Mutations in a minibinder against an archaeal nucleotidyl transferase domain-containing protein

Target sequence: MITMLAVVLAGGKGLRMLPLTKDRPKAMVKLRGKPLLEWVLLELKKAGIRKVIIVVGYKKEKIIEHFGKRFKGLSIEYVVQKKPLGTGHALAQAKKTVEKLSAKQFIVCYADVIANHKDVVKLINARWQYAMGLRYEAEPERFGVVCVKNRRVISLTEKPKKVKEPALVNAGVYKLRKEIFEILEKLRPSKRNELELTDALKKLIRKGKLGYVIMENVLDIGTIADLERAMQQC

Starting binder sequence: NIYSLSNNMIGWTKEEKKKYYATALKQSTIALVVLLEWLEEATSSADKEEDLRNIKDMLDDMKDDYKRYKKLF

Folding the sequences together gives this model.
């Protein structure tokens, strides 16, 4: 039985978590005694994943030293994103490693978005070859708002000005085929000279190729305010 | 159950939202101080441009958070 590969994007500085991130990447900030990335990896393992590529960058040594090449039954490969050129650029760094592992499909997620393993399984088992996780949000203007029709994604709008609340937003977990790398290679950079993964997803949307699953349990730790609330609700 | 920690704000009280945004504004002020220190220490024009961009992004986030905070009064 071939298990699903996961690619975890863990290269960010986590500027919204300063000063906690002065000496560590956001992936290594602790929630209830455990690094955010560790929570993510444990849910991926519970979902049946056994091989993980971690794309690292800022303060990468902290990640590599903590997890190593094998972590609690996961086999880990590291890929370095040398410059912070966006999420599409981060994923593109994994291309050669995905090819080495002969993976045709894989899960992509972020080191600071903890999706419950049951929701990850929904995504793995989705009928669509490309699928994104969605979640409900009461303040959707802060996020990528998604509209759906006939079990497919029909639009993705980053930080729209007017949205009926609550709305479905991008949860930041995806199932992608290896052909995504061809799309990434053809993307035009943003004005900030960054390649955004969501721009690649918009190309799939235009072709009618992107499905979705509704994720019921996702914890998105974007700021210290998110972290403080998460620590106080015990 | 860490998932009871969701920050999607569905079902939050006004007081919970006030606390969240007050915390966000205070912490963004601290982050700005660090970003200004990094800008002072930067030695290349590329690093300075990145630091300035990050400062602007932080200020934009604070402006959005303030707008949402203010509505709760």
């Amino acid at each position: 039985m071939i298990t699903m590969l996961a690619v975890v994007l863990a290269g960010g500085k986590g500027l919204r978590m300063l000063p906690l991130t002065k000496d560590r990447p956001k992936a290594m900030v602790k929630l209830r005694g455990k690094p955010l990335l560790e929570w993510v990896l444990l849910e991926l393992k519970k979902a049946g994943i056994r091989k993980v590529i971690i794309v690292v960058g800022y303060k990468k040594e902290k990640i590599i030293e903590h997890f190593g090449k094998r972590f609690k039954g996961l086999s880990i490969e590291y890929v370095v994103q040398k410059k912070p050129l966006g999420t599409g650029h981060a994923l593109a760094q994994a291309k050669k490693t995905v090819e080495k592992l002969s993976a045709k499909q894989f899960i992509v997620c972020y080191a600071d978005v903890i999706a419950n393993h049951k929701d990850v399984v929904k995504l793995i088992n989705a009928r669509w070859q490309y699928a994104m996780g969605l979640r409900y949000e009461a303040e959707p203007e802060r996020f990528g708002v998604v509209c759906v029709k006939n079990r497919r994604v029909i639009s993705l709008t980053e930080k729209p000005k007017k949205v009926k609340e609550p709305a479905l937003v991008n949860a930041g977990v995806y199932k992608l085929r290896k052909e995504i790398f061809e799309i990434l290679e053809k993307l035009r950079p943003s004005k900030r000279n960054e390649l955004e993964l969501t721009d690649a997803l918009k190309k799939l949307i235009r072709k009618g190729k992107l499905g979705y699953v509704i994720m019921e349990n996702v914890l998105d730790i974007g700021t210290i305010a998110d972290l403080e609330r998460a620590m106080q609700q015990c | 159950n860490i998932y009871s920690l969701s920050n999607n704000m569905i079902g939050w009280t006004k007081e919970e939202k006030k606390k969240y945004y007050a915390t966000a504004l205070k912490q963004s002020t601290i982050a700005l101080v660090v970003l200004l220190e990094w800008l002072e220490e930067a030695t290349s024009s590329a690093d300075k441009e990145e630091d300035l961009r990050n400062i602007k992004d932080m200020l934009d986030d604070m402006k959005d958070d303030y707008k949402r905070y203010k509505k709760l009064f």

All structures here, and every gain, loss or tie in binding, are computational estimates rather than measurements.

Trial 1 is N8H+V34N. In the binder's N-terminal loop, Asn8 rests on target Glu137 and makes a backbone hydrogen bond with Ala138, while Val34 in helix 1 lies against target Leu18 and Lys22. Introducing the pair into the starting design, the first parent, is predicted to weaken binding. The variant cannot be placed reliably on the target. A polar asparagine may suit Leu18 poorly, but either mutation could be responsible.

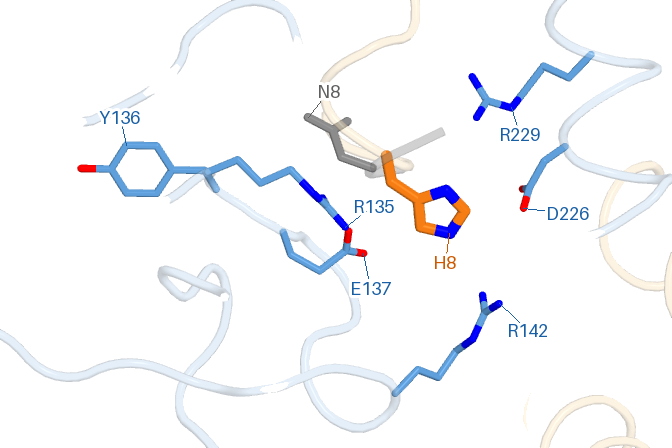
N8H near target Tyr136, Glu137 and Arg142, with the old side chain gray, the new one orange and target residues blue. Each close-up shows one of several predicted models, with close polar atoms joined by dashes; some don't hold up in repeat predictions, and the text doesn't count them.

Trial 2 is W12Y+R53K. Loop residue Trp12 leans on target Arg229, and Arg53 in helix 2 sits near the like-charged target Arg192. In the model, this variant engages the target less strongly than the parent. Tyr12 adds a hydrogen bond to Arg229, and Lys53, still beside Arg192, forms a salt bridge with target Glu194. These gains do not explain the decline, though losing tryptophan's broad ring might contribute.

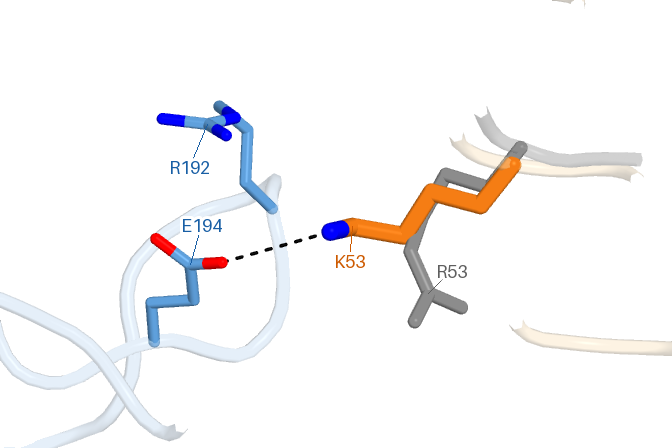
R53K with target Arg192 and Glu194.

Trial 3 is I2L+Y3L, both in the loop. Ile2 touches target Trp39 and Ile114. Tyr3 hydrogen-bonds to target Glu43 and the Asn116 backbone and lies against Ile114, Ala115, Asn217 and Val218. Predicted affinity turns out about the same, so the parent stays. Leu2 meets target Leu31, Trp39 and Leu219, while Leu3 keeps the backbone bond but loses the hydrogen bond to Glu43 and much of the packing. Gains elsewhere along the loop may compensate.

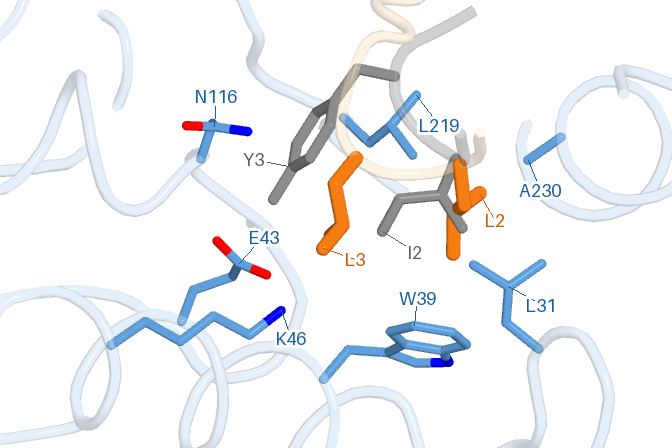
I2L+Y3L with target Leu31, Trp39, Glu43, Asn116 and Leu219.

Trial 4 is E16F, in helix 1, where Glu16 forms a salt bridge with target Arg229. The mutation leaves computed binding essentially unchanged and is not kept. Phe16 lies against the same arginine, so aromatic packing apparently stands in for the charge pair.

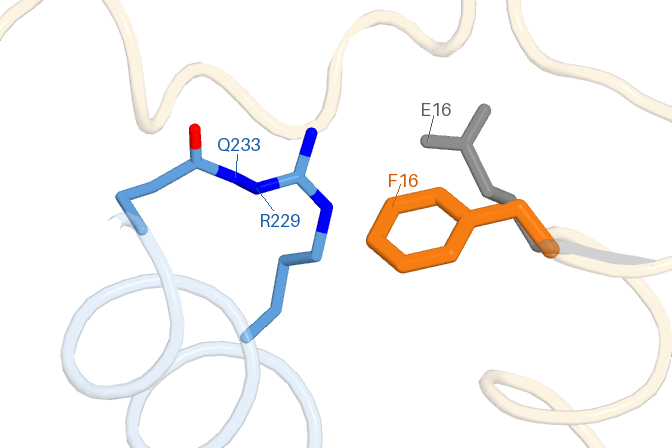
E16F with target Arg229 and Gln233.

Trial 5 is T23V+E37D, both in helix 1. Thr23 rests on target Ala225, and Glu37 only grazes target Lys22. The variant is expected to bind about as strongly as the parent, which is retained. Val23, similar in shape to threonine, keeps the Ala225 contact, while the shorter Asp37 makes no lasting contact. Neither the hydroxyl nor the longer acid seems to matter much.

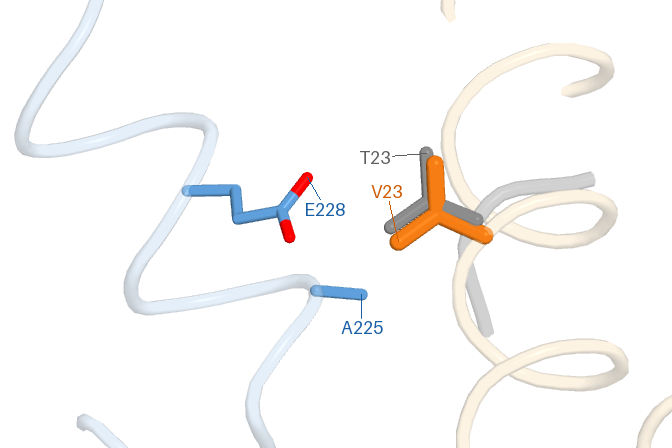
T23V with target Ala225 and Glu228.

Trial 6 is M9K+W38I. Loop residue Met9 touches target Glu139, and Trp38 in helix 1 covers target Leu15 and Leu18. Modelled affinity comes out level with the parent's, and the pair is dropped. Lys9 lies on target Tyr136 and pairs with Glu216, whereas Ile38 falls out of contact. The binder's Ile10 and Glu16 lose contacts as its Lys17 gains a salt bridge with target Glu139, so gains and losses may cancel.

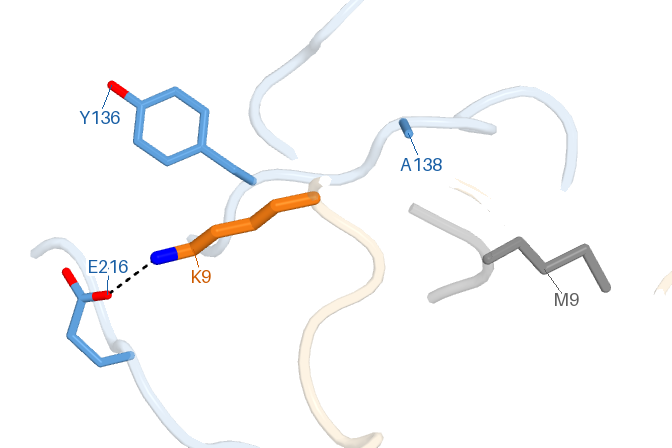
M9K with target Tyr136, Ala138 and Glu216, the old binder superimposed on the new pose.

Trial 7 is I10P+A24L. Ile10 in the loop lies on target Tyr136 and Ala138, and Ala24 in helix 1 just brushes target Ala225. Predicted binding is essentially unchanged, and the parent stands. Pro10 keeps only Ala138, and the binder's Asn8 loses its backbone hydrogen bond, but Leu24 reaches target Thr223 and Ala225. Fuller packing by the helix may offset a looser loop.

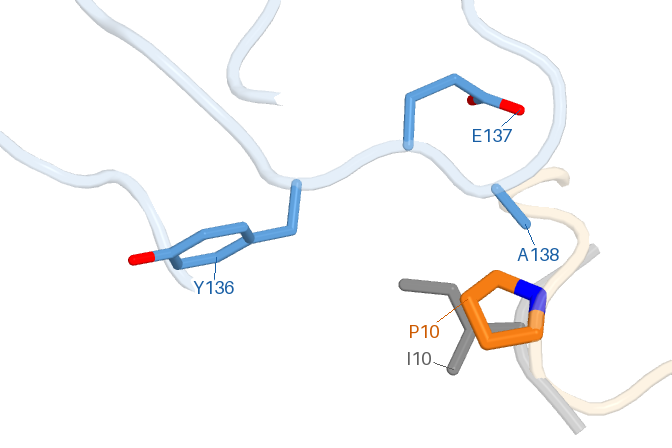
I10P with target Tyr136, Glu137 and Ala138.

Trial 8 is S4A+A46K. Loop residue Ser4 skims target Gln233, and Ala46 in helix 2 has no consistent contact. The variant is predicted to engage the target more strongly, and it becomes the parent. Ala4 remains marginal, and Lys46 sits near target Lys83, a like charge. The contacts do not account for the gain.

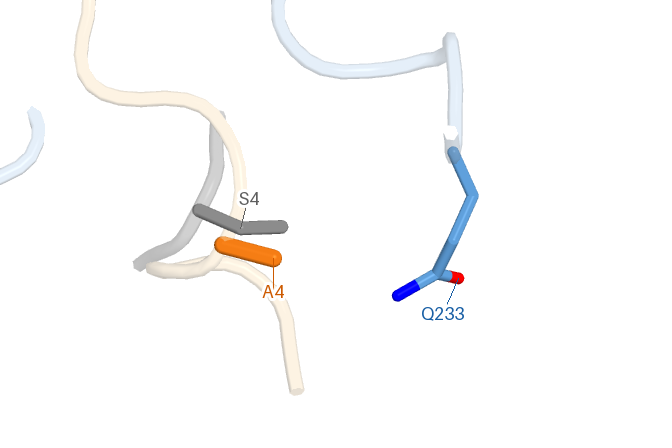
S4A with target Gln233.

Trial 9 is L5K+E50R. In the new parent, loop residue Leu5 touches target Gln232 and Gln233, and Glu50 in helix 2 forms a salt bridge with target Lys13. Computed affinity turns out higher, and both mutations are carried forward. Lys5 lies along target Arg229 despite their shared charge, and Arg50 has no stable partner. Again the contacts offer no clear reason, though the Lys13 salt bridge appears dispensable.

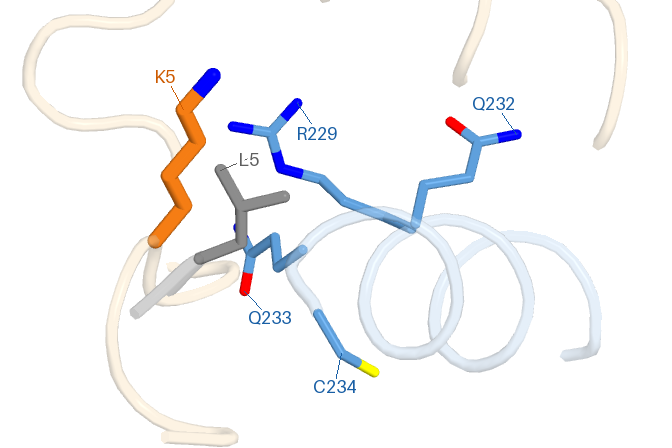
L5K with target Arg229, Gln232 and Gln233.

Trial 10 is I2L+M9L, both in the loop. Ile2 now nestles against target Arg32, Trp39, Ile114 and Leu219, and Met9 touches target Glu139. With this pair, predicted binding is greatly weakened. Leu2 trades Ile114 for Leu31, and Leu9 stays on Glu139. Target Arg142 loses its hydrogen bond with the binder's Tyr20 and its packing with Arg68, though it gains a salt bridge with Asp65. That rearrangement may be the cost. I2L was tolerated alongside Y3L in an earlier parent, so neither mutation can be singled out.

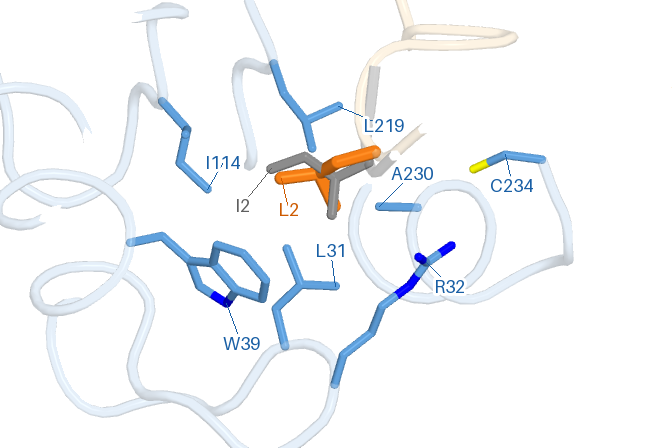
I2L with target Leu31, Arg32, Trp39, Ile114 and Leu219.

Trial 11 is Q27I, in helix 1, where Gln27 lies against target Ile224. The variant is modelled to bind less strongly than the parent. Ile27 still touches Ile224, but the binder's Met58 loses contact with target Arg16. A short, branched side chain with no polar tip may fit poorly here, even beside a hydrophobic partner.

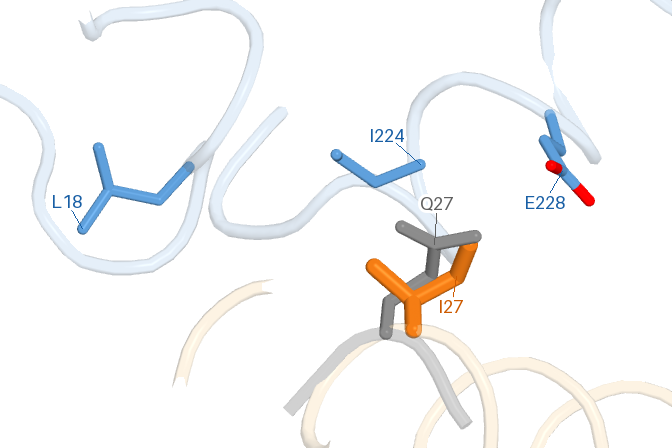
Q27I with target Leu18, Ile224 and Glu228.

Trial 12 is V34Q, replacing the helix 1 valine that sits on target Leu18 and Lys22. Predicted affinity turns out lower. Gln34 reaches the same residues, so the likely cost is a flexible, polar amide against a nonpolar patch, as may also apply to Asn34 in trial 1.

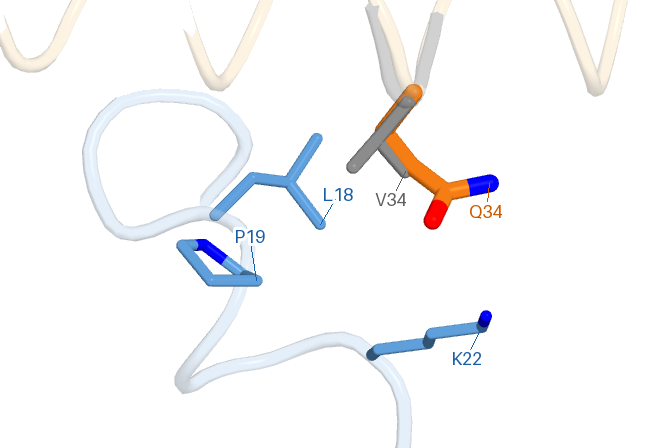
V34Q with target Leu18, Pro19 and Lys22.

Trial 13 is S6F+Y20L. Loop residue Ser6 lightly touches target Val218, Leu219 and Arg229. Tyr20 in helix 1 hydrogen-bonds to target Arg142 and Asp226 and rests on Ala225. Computed binding is greatly weakened, and no dependable bound structure emerges. Leucine cannot make the tyrosine's hydrogen bonds, and phenylalanine may crowd the loop, but their effects cannot be separated.

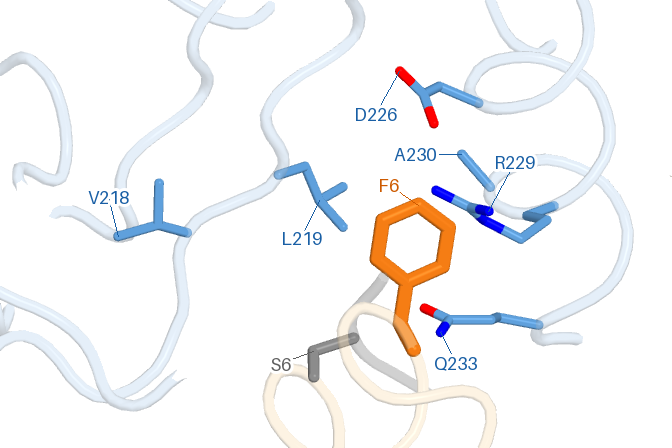
S6F with target Val218, Leu219, Asp226 and Arg229.

Trial 14 is V34A, again at the valine against target Leu18 and Lys22. This variant is expected to engage the target less strongly than the parent. Ala34 keeps Leu18 but no longer reaches Lys22. Taken with the polar replacements, this suggests that the position needs both nonpolar character and enough bulk.

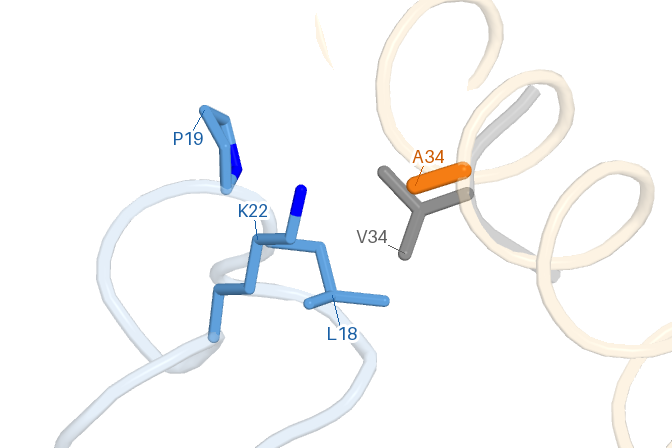
V34A with target Leu18, Pro19 and Lys22.

Trial 15 is Q27Y, returning to the glutamine on target Ile224. Predicted affinity turns out higher, and the variant becomes the parent. Tyr27 keeps the Ile224 contact and adds a hydrogen bond to target Glu228. The ring probably provides packing while the hydroxyl reaches the acid, a combination isoleucine cannot offer.

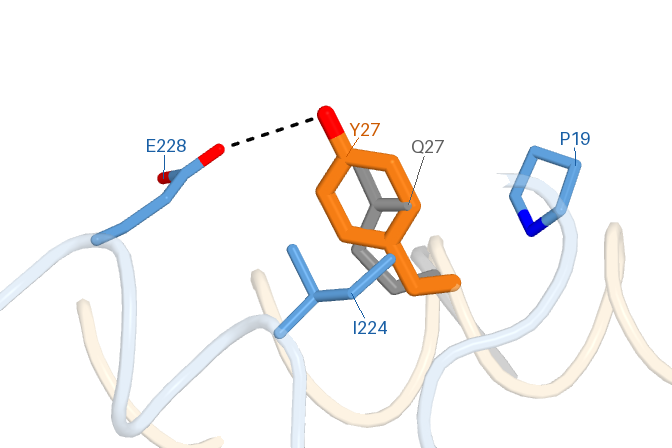
Q27Y with target Pro19, Ile224 and Glu228.

The best design overall carries S4A+L5K+Q27Y+A46K+E50R. It has a confidently modelled interface and is predicted to bind far better than the starting design.

Final binder sequence: NIYAKSNNMIGWTKEEKKKYYATALKYSTIALVVLLEWLEEATSSKDKERDLRNIKDMLDDMKDDYKRYKKLF

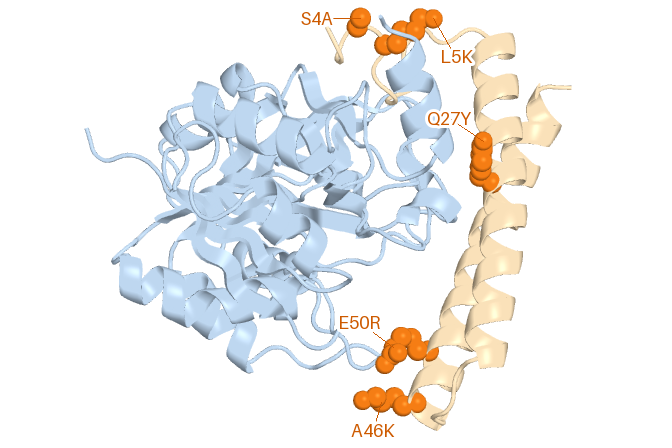
The final complex, with the target pale blue, the binder pale orange and side chains that differ from the start as orange spheres.

For this target, the predictions most clearly favor tyrosine at binder position 27, spanning target Ile224 and Glu228, and valine at 34, covering target Leu18 and Lys22. They also favor Ala4 with Lys46 and Lys5 with Arg50, though only as pairs and for unclear reasons. Binder positions 16, 23 and 37 tolerate the substitutions tried.

On less direct evidence, the predictions favor keeping the binder's Tyr20 bonded to target Arg142 and Asp226, since both of the largest setbacks disturb it. The modelled interface also rests on the binder's nonpolar Ile2 against target Trp39 and Ile114, its Asn7 and Asn8 bonded to target Asp220 and Ala138, and its acidic Asp57 and Asp61 paired with target Arg192 and Arg16. The changes to avoid are isoleucine at 27, a polar or smaller residue at 34, and the pairs W12Y+R53K, I2L+M9L and S6F+Y20L.